Walking a small helical binder across dihydrofolate reductase

The target was a bacterial dihydrofolate reductase, the enzyme that makes tetrahydrofolate and the one blocked by the antibiotic trimethoprim. The binder was a minibinder of 64 residues, four helices joined by short loops. Every structure and every verdict on binding below came from computation; none was measured in a laboratory.

The target's sequence: MSATYKAVAAMAANRVIGKDGALPWKLTEDMKFFRALTTGHPIVMGRKTWESLGRPLPNRRNIVLSRNMEPVEGAEVVRSLGELRALQLSGDVYVIGGAEIYRLLMPDCAAIYLTVLTTDAEGDTCFPESEGEFPKVTVLQHIPGVAEWRLYERTNKNRS

The starting design, which served as the first template: NLRKGYRKFLDKQREKVKDKSPKEAVDFMLKQADKYVKDKKLRKYIKKQLREAQKFPIFYALFN

Modelled complex:
């Protein structure tokens, strides 16, 4: 069975995911959602994300995609998409950012779990506009005035 | 090392920030670092990582 890559992200209504426009909402539910979704699966992240976590996420196979990173305890470092594929991962594999990693891996993703806030945020880093390639949209949860948790999936039309 | 010091700092913050938004939590933790982290090198490192941690999904995972 081959790997199924799925992106996991949250963004403001104007697509901002970070920097000076840090997410202003209280997200206990989204933290629980993230943990429940990813636990037991490989997670793929960039170097900055790994450094900012400060430790491996427990109960998940931590994979860091970085060209120049030295080997580290608690994670598997791969230096290219080729090395990532050589791991021969199977089942659901979650792409957890940051922005460069989303951009690199989005072509391989079958789905996006996307939390969309009802408000705009200030910032210079945005989630890539990839939703058009994932036309099947399921609303998983909606909290009025707060956020909507969506699942975007590819269809057979997008495989060509 | 700096990474372990950063992780130890974060772990002390968990209960203090659990009910805060990412923005509120990071603003709080930046002030905590200024107030309580006396080693200048570690303090600078912590603040650098906290500014990056404002970005989704890092904040959600800090205490996972």
């Amino acid at each position: 069975m081959s790997a199924t890559y799925k992106a996991v992200a949250a963004m403001a209504a104007n697509r901002v995911i970070g920097k000076d426009g840090a997410l202003p909402w209280k997200l206990t539910e989204d933290m629980k959602f993230f943990r429940a979704l990813t636990t037991g699966h490989p997670i793929v992240m960039g170097r900055k994300t790994w450094e900012s976590l400060g430790r491996p996420l427990p109960n998940r196979r931590n994979i860091v995609l970085s060209r120049n990173m030295e080997p580290v305890e608690g994670a598997e470092v791969v230096r290219s998409l080729g090395e990532l594929r050589a791991l021969q991962l199977s089942g659901d594999v979650y792409v957890i950012g940051g922005a460069e990693i989303y951009r690199l891996l989005m072509p391989d993703c079958a789905a996006i779990y996307l939390t969309v806030l009802t408000t705009d945020a200030e910032g210079d880093t945005c989630f890539p506009e990839s939703e058009g390639e994932f036309p099947k949209v399921t609303v998983l949860q909606h909290i009025p005035g707060v956020a909507e948790w969506r699942l975007y999936e590819r269809t057979n039309k997008n495989r060509s | 090392n700096l990474r372990k010091g950063y992780r130890k700092f974060l772990d002390k913050q968990r209960e203090k920030v659990k009910d805060k938004s990412p923005k509120e939590a990071v603003d709080f933790m930046l002030k905590q670092a200024d107030k309580y982290v006396k080693d200048k090198k570690l303090r600078k490192y912590i603040k650098k990582q906290l500014r990056e941690a404002q970005k989704f999904p890092i904040f959600y995972a800090l205490f996972n």

The site on the target combined three surfaces. One was a nonpolar patch made of V8, A9, A10 and I17 on strands, with F34 and M31 on a helix nearby. The second was the loop from D20 to L27, which carried K26. The third ran from K48 to R60, a helix end and loop with exposed backbone and several positive charges. The binder's helix 1 lay along the target's W50 to R55, its first loop (around residues 19 to 21) met the target's K26 loop, and its loop from F56 to I58 faced the nonpolar patch. Its C-terminal residue, N64, sat by the target's R35 and R60.

The first mutant carried E52M. E52 sat in the binder's helix 3 and packed against the target's K48. If E52M was made, the binder was predicted to bind the target worse, so the template was kept. The model could not place M52 reliably. A likely reason is that methionine, being uncharged, could not complement the positive charge of K48 as glutamate could.

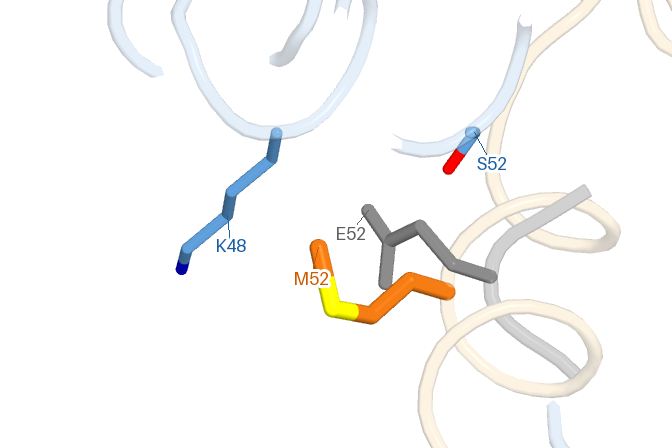
Close-up of E52M, with the old side chain in gray, the new one in orange, and the target's K48 and S52 in blue. In every panel, a dashed line is a polar contact in that particular model; the discussion ignores those that don't recur across predictions.

Next came R3N, near the start of helix 1. The side chain of R3 hydrogen-bonded to the backbone of the target's W50 and packed on W50 and G54. For the R3N variant, the predicted affinity change was a loss, and the template stayed the same. N3 had no dependable position in the model. Asparagine is much shorter than arginine, so it probably could not keep up the same reach.

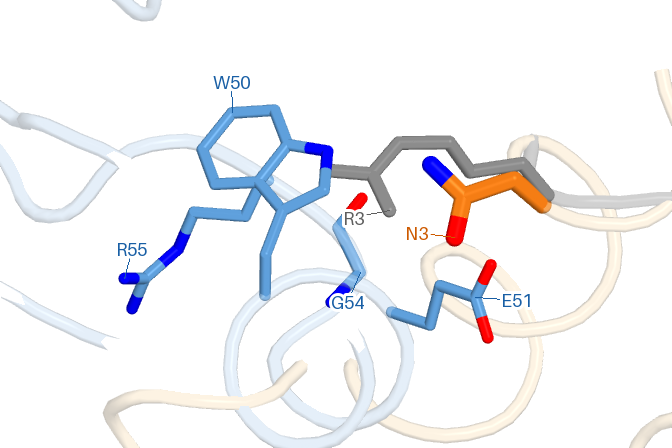
R3N laid onto the earlier design's pose, with the target's W50, E51, G54 and R55 drawn.

The third mutant, S21D, changed the loop between helices 1 and 2, where S21 packed on the target's P24. It was S21D whose consequences for binding were computed here: binding was predicted to worsen, and the replacement was dropped. D21 was not placed with confidence, and the contacts do not explain the loss, particularly as the target's K26 lay close by.

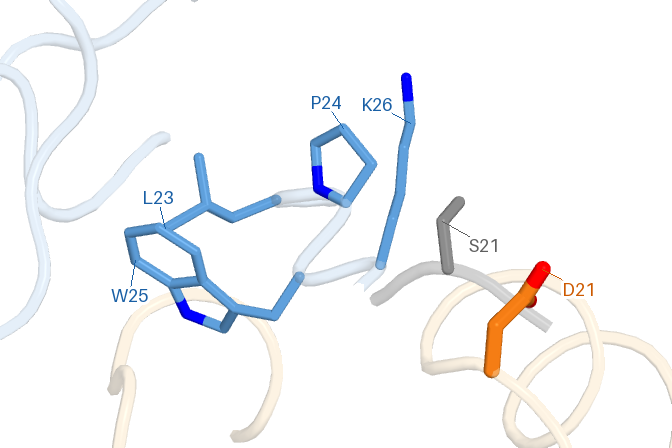
Close-up of S21D beside the target's L23, P24, W25 and K26.

N64E altered the last residue of the binder. N64 packed on the target's R35 and hydrogen-bonded to R60. In terms of binding the target, N64E was predicted to make the binder superior to the running best, and it became the new template. E64 formed salt bridges with both R35 and R60 and packed on M31, while the binder's D19, far along the chain, gained a salt bridge with the target's K26. A negative charge between two arginines is a plausible source of the gain.

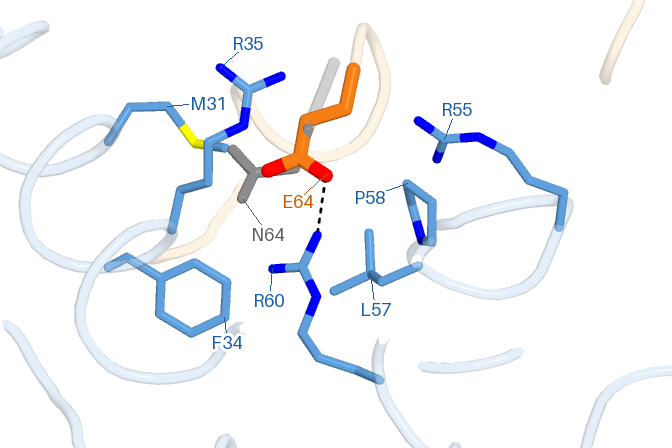
Close-up of N64E, with the target's M31, F34, R35, R55, L57, P58 and R60 drawn.

Two replacements were then made together, F56Y and E64P. F56, in the loop before helix 4, packed on the target's K48, T49 and G98; E64 held the contacts just described. The interaction made by the F56Y, E64P variant was predicted to lose a great deal of strength against the running best, and the template was retained. Neither new residue could be positioned reliably. Proline has no charge to offer the arginines, but with both positions changed, the loss cannot be assigned to either.

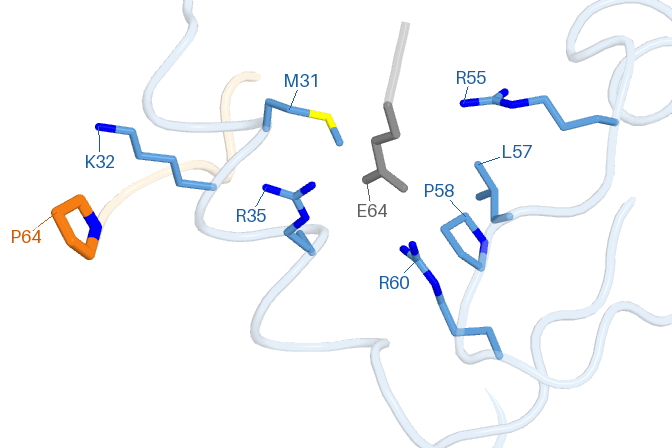
E64P laid onto the earlier design's pose, with the target's M31, K32, R35, R55, L57, P58 and R60 drawn.

Q54Y fell near the end of helix 3, where Q54 packed on the target's A22. Due to Q54Y, the interaction was predicted to be left undisturbed, and the template did not change. Y54 packed on the target's K19 and D20 instead, and the binder's I58 picked up contact with T49. One modest set of contacts seems to have been exchanged for another.

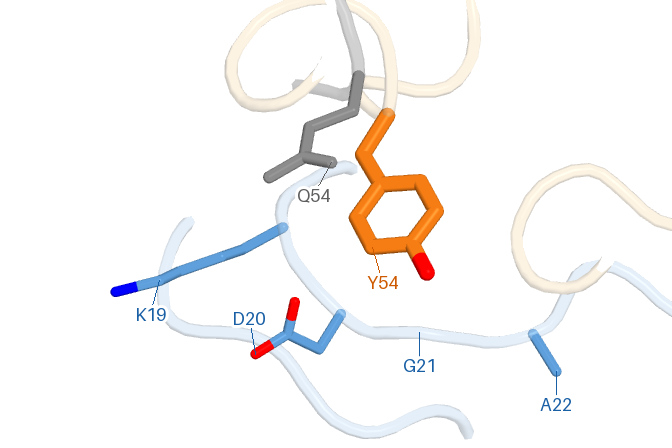
Close-up of Q54Y, with the target's K19, D20, G21 and A22 drawn.

R7T returned to helix 1. The side chain of R7 hydrogen-bonded to the backbone of the target's L53 and packed on G54 and R55, although its positive charge sat close to that of R55. If R7T was made, the binder was expected to bind the target worse, and the template was kept. T7 had no settled place in the model. Threonine relieved the like charges but was probably too short to replace the lost contacts.

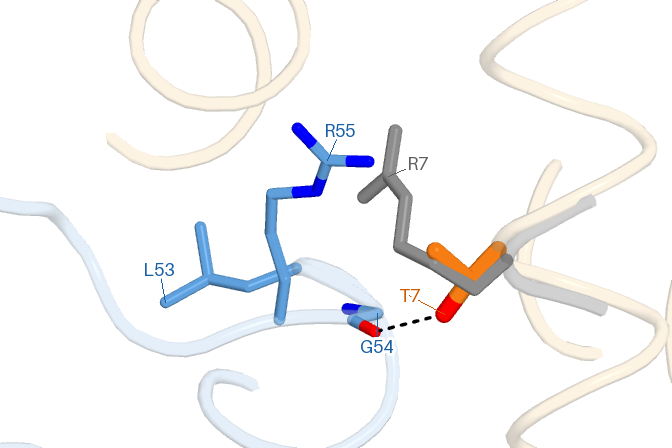
Close-up of R7T, with the target's L53, G54 and R55 drawn.

P57A was tried in the loop facing the nonpolar patch, where P57 packed on the target's A10. For the P57A variant, the predicted affinity was at parity, and P57 stayed in the template. A57 made only light contact with the target's A9, A10, I17 and Y102, perhaps because alanine has so little side chain to offer.

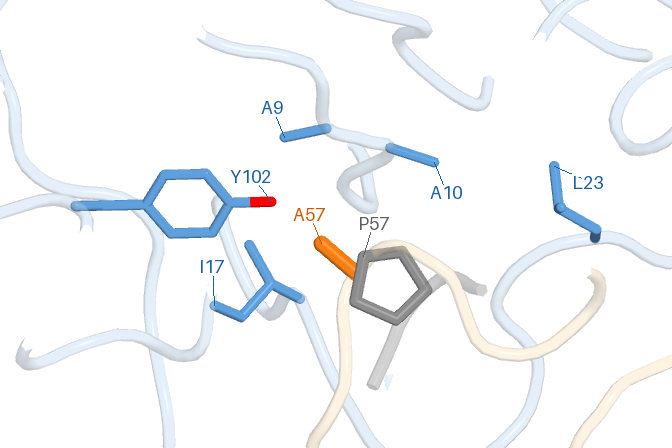
Close-up of P57A, with the target's A9, A10, I17, L23 and Y102 drawn.

The same position was then given a larger side chain, P57L, again replacing the proline that touched A10. It was P57L whose consequences for binding were modelled here: binding was predicted to improve, and L57 entered the template. The leucine packed on the target's A9, I17 and Y102, though the salt bridge between the binder's D19 and the target's K26 was lost. Leucine's greater nonpolar bulk probably suited this greasy patch.

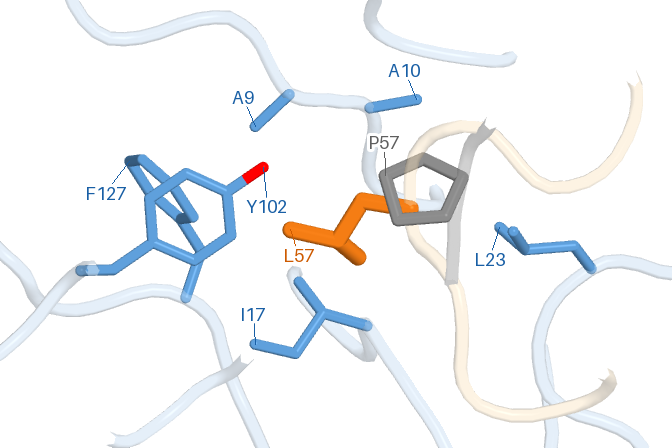
Close-up of P57L, with the target's A9, A10, I17, L23, Y102 and F127 drawn.

K20M changed the first loop, where K20 only grazed the target's K26. In terms of binding the target, K20M was predicted to make the binder on par with the running best, and it was not carried forward. M20 made similarly slight contact with the target's K26 and T28, so this position seems to have had little to lose or gain.

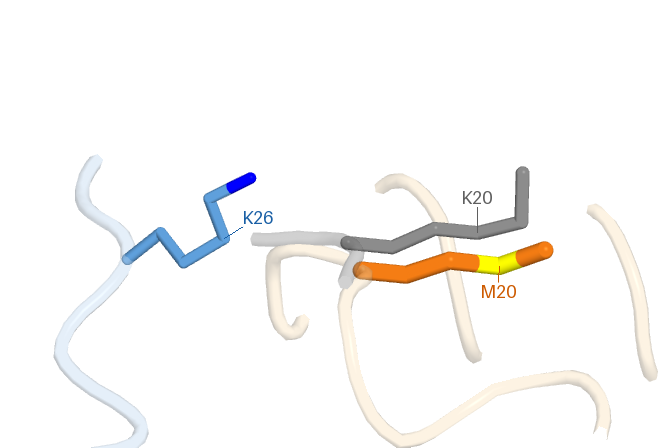
Close-up of K20M, with the target's K26 drawn.

The next mutant combined F56R with E64A. By now F56 packed on the target's T49 and S52, while E64 packed on M31 and R35 and kept a salt bridge with R60. The interaction made by the F56R, E64A variant was predicted to lose much of its strength against the running best, so the template stood. Neither new side chain was placed with confidence. One replacement removed an aromatic ring and the other a negative charge; either loss could matter, and the pair does not separate them.

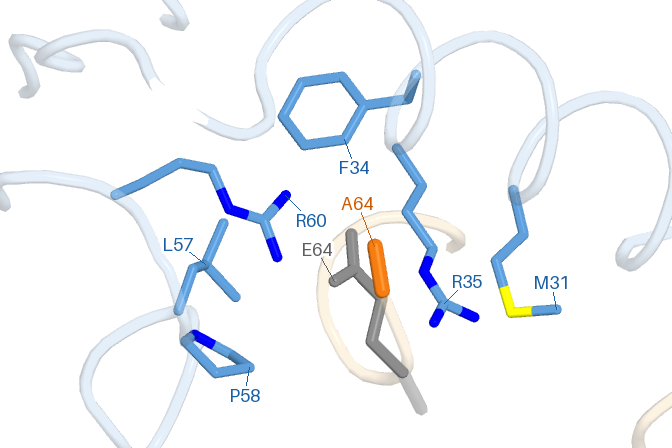
Close-up of E64A, with the target's M31, F34, R35, L57, P58 and R60 drawn.

D19E and I58H were also made together. D19, in the first loop, hydrogen-bonded through its backbone to the target's K26, and I58 packed on F34. Due to D19E and I58H, the interaction was predicted to be strongly reinforced, and both replacements joined the template. E19 formed a salt bridge with K26. The side chain of H58 hydrogen-bonded to the backbone of V8 and to D30, and packed on V8, A9 and F34. The binder's F56 gained I96 but lost S52, and its A61 lost L57. New polar partners at both positions may explain the gain, but their shares are unknown.

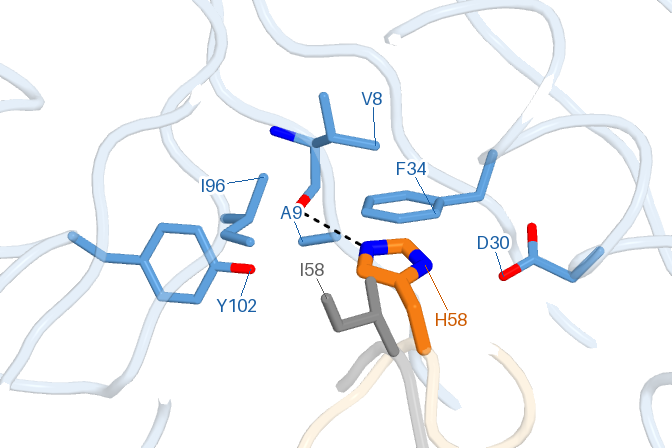
Close-up of I58H, with the target's V8, A9, D30, F34, I96 and Y102 drawn.

P22K was placed at the start of helix 2, where P22 lightly touched the target's L23, W25 and K26. If P22K was made, the binder was predicted to bind the target worse, and P22 was kept. K22 held no steady contact, and the binder's Q54 lost its packing on the target's G21 and A22. A second positive charge near K26 was probably unwelcome.

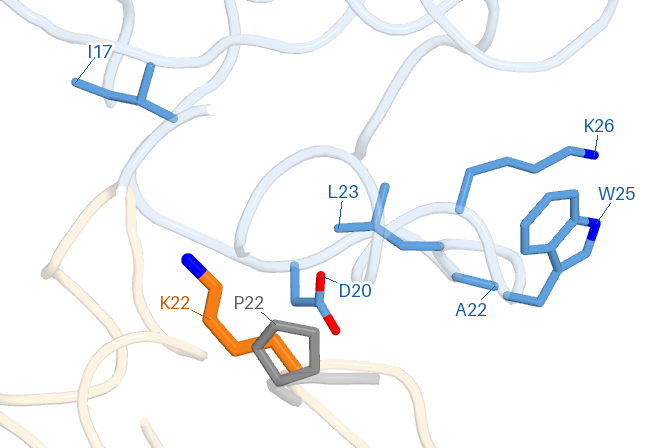
Close-up of P22K, with the target's I17, D20, A22, L23, W25 and K26 drawn.

S21Y and P22W put two large aromatics side by side. S21 packed on the target's W25 and K26, and P22 touched L23, W25 and K26 lightly. For the S21Y, P22W variant, the predicted affinity change was a large loss, and neither replacement was kept. Y21 did pack on P24, W25 and K26, and W22 on K19 and L23. Elsewhere, however, the binder's E52 let go of K48, and Q54 of G21 and A22. Two bulky rings may have pushed the binder out of its earlier fit, though the contacts alone do not prove it.

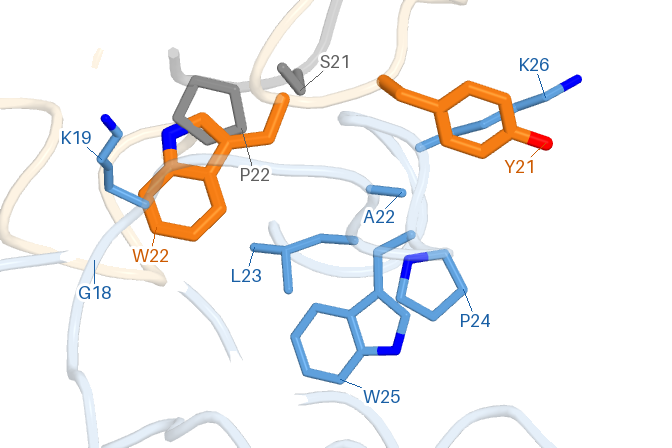
Close-up of S21Y and P22W, with the target's G18, K19, A22, L23, P24, W25 and K26 drawn.

R7E revisited helix 1, reversing the charge of the arginine that bonded to the backbone of L53 and packed on G54 and R55. It was R7E whose consequences for binding were predicted here: binding held, and R7 remained in the template. E7 packed on R55 but gave up the bond to L53. An opposite charge beside R55 may have made up for that loss, something the uncharged threonine could not do.

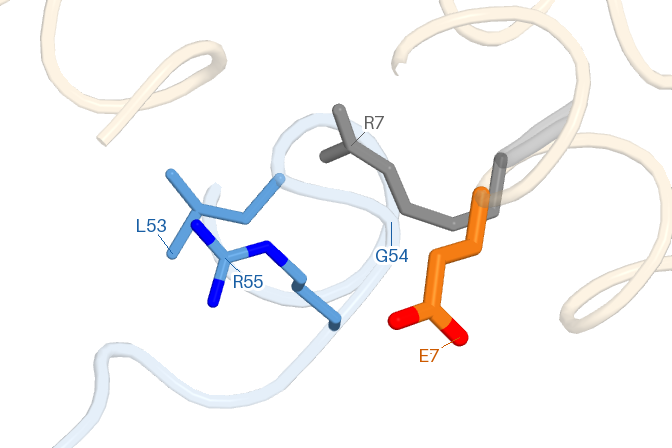
Close-up of R7E, with the target's L53, G54 and R55 drawn.

A61I and E64T changed the binder's last helix and its tail. A61 packed on the target's F34; E64 packed on R35, hydrogen-bonded through its backbone to R55 and held a salt bridge with R60. In terms of binding the target, A61I and E64T were predicted to make the binder far inferior to the running best, and the template was retained. I61 packed on F34 and L53, but T64 reached only M31. The lost charge pairing with R60 may have contributed, though the effect of the bulkier I61 cannot be separated from it.

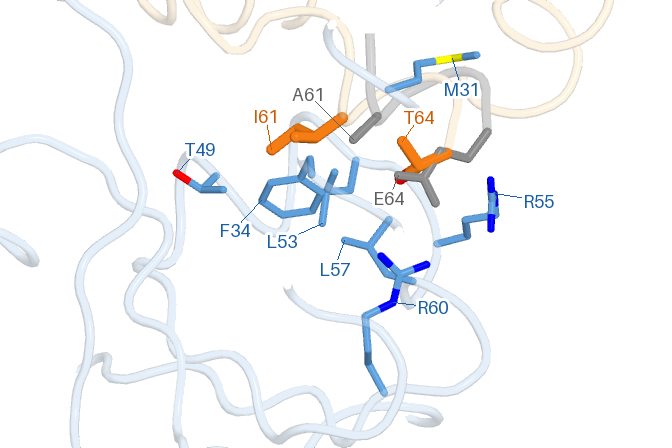
Close-up of A61I and E64T, with the target's M31, F34, T49, L53, R55, L57 and R60 drawn.

F56A and L57I were tested as a pair. F56 packed on the target's T49, L53 and I96, and L57 on A9, I17 and Y102. The interaction made by the F56A, L57I variant was predicted to lose much of its strength against the running best, and both old residues stayed. I57 kept all three of its predecessor's contacts, whereas A56 held none steadily, and the binder's H58 lost its bond to the backbone of V8. This points towards the missing ring at position 56 without proving it.

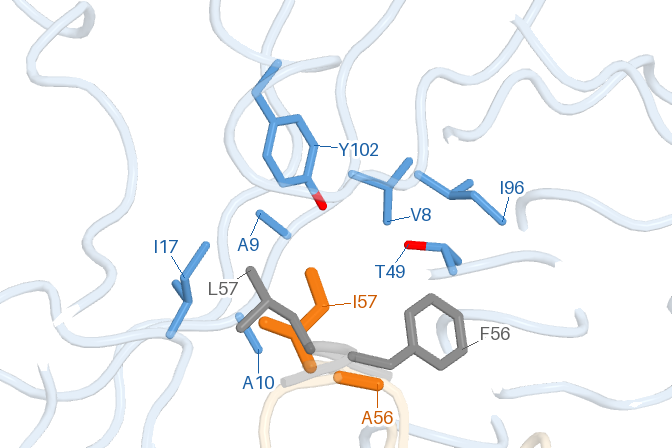
Close-up of F56A and L57I, with the target's V8, A9, A10, I17, T49, I96 and Y102 drawn.

F56H then changed that position alone, with the same old contacts at stake: T49, L53 and I96. Due to F56H, the interaction was predicted to be badly undermined, and F56 was kept. H56 only brushed the target's I17, T49 and S52, and the binder's Y60 and A61 lost their packing on L27 and F34. Histidine is aromatic but more polar than phenylalanine, which probably suited these largely nonpolar surroundings less well.

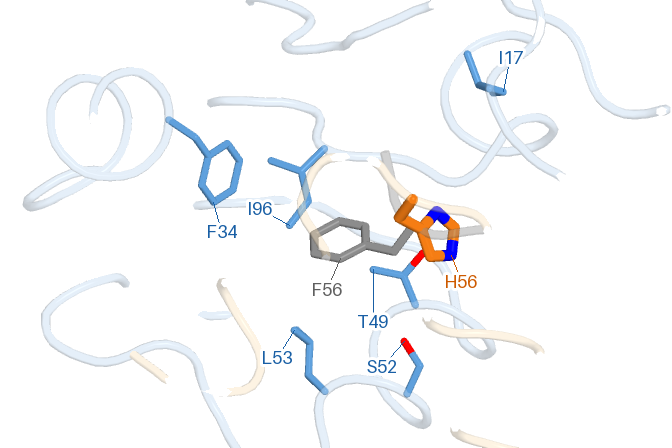
Close-up of F56H, with the target's I17, F34, T49, S52, L53 and I96 drawn.

The last mutant was Y6D, in helix 1. The side chain of Y6 hydrogen-bonded to the backbone of the target's S52 and packed on S52 and G54. If Y6D was made, the binder was predicted to bind the target far worse, and the template was left as it was. D6 could not be placed reliably. Aspartate lacks the ring and the length of tyrosine, so both kinds of contact were probably lost.

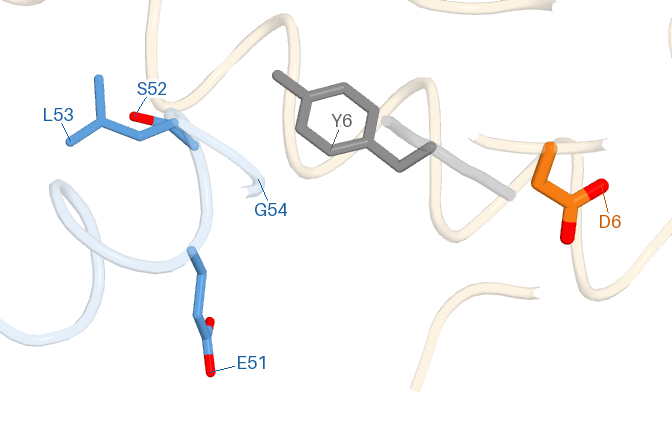
Y6D laid onto the earlier design's pose, with the target's E51, S52, L53 and G54 drawn.

The overall best was therefore the mutant that brought in D19E and I58H on top of P57L and N64E. It was predicted to bind far better than the starting design, with a confidently modelled interface.

The final design: NLRKGYRKFLDKQREKVKEKSPKEAVDFMLKQADKYVKDKKLRKYIKKQLREAQKFLHFYALFE

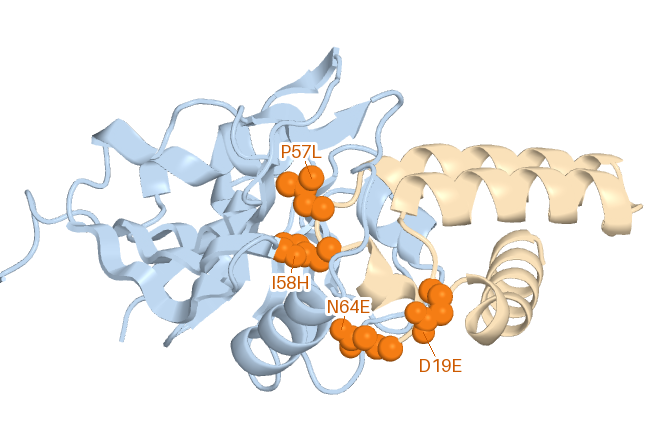
The whole final complex, with the target in pale blue, the binder in pale orange, and the side chains that differ from the start as orange spheres.

What did this target want from a binder? Along helix 1, the predictions favored long side chains that reached the exposed backbone of W50 to L53: arginine at position 3 and tyrosine at 6. Position 7 accepted arginine or glutamate, but not the short threonine. At 56 they favored phenylalanine; histidine alone was far worse, and tyrosine, arginine and alanine fared badly in pairs. Beside it, leucine at 57 suited the patch of A9, I17 and Y102 better than proline or alanine.

Acidic side chains suited the target's positive charges: glutamate at 64 near R35 and R60, and at 52 near K48. Proline, alanine and threonine at 64 all appeared in much weaker mutants, but always with a second change. Glutamate at 19, facing K26, and histidine at 58, facing V8 and D30, were favored together, so their separate worth remains open. Positions 20 and 54 tolerated the one change tried at each. The predictions advised against shortening the helix 1 contacts, giving up the phenylalanine at 56, adding a positive charge at 22, or crowding 21 and 22 with large rings.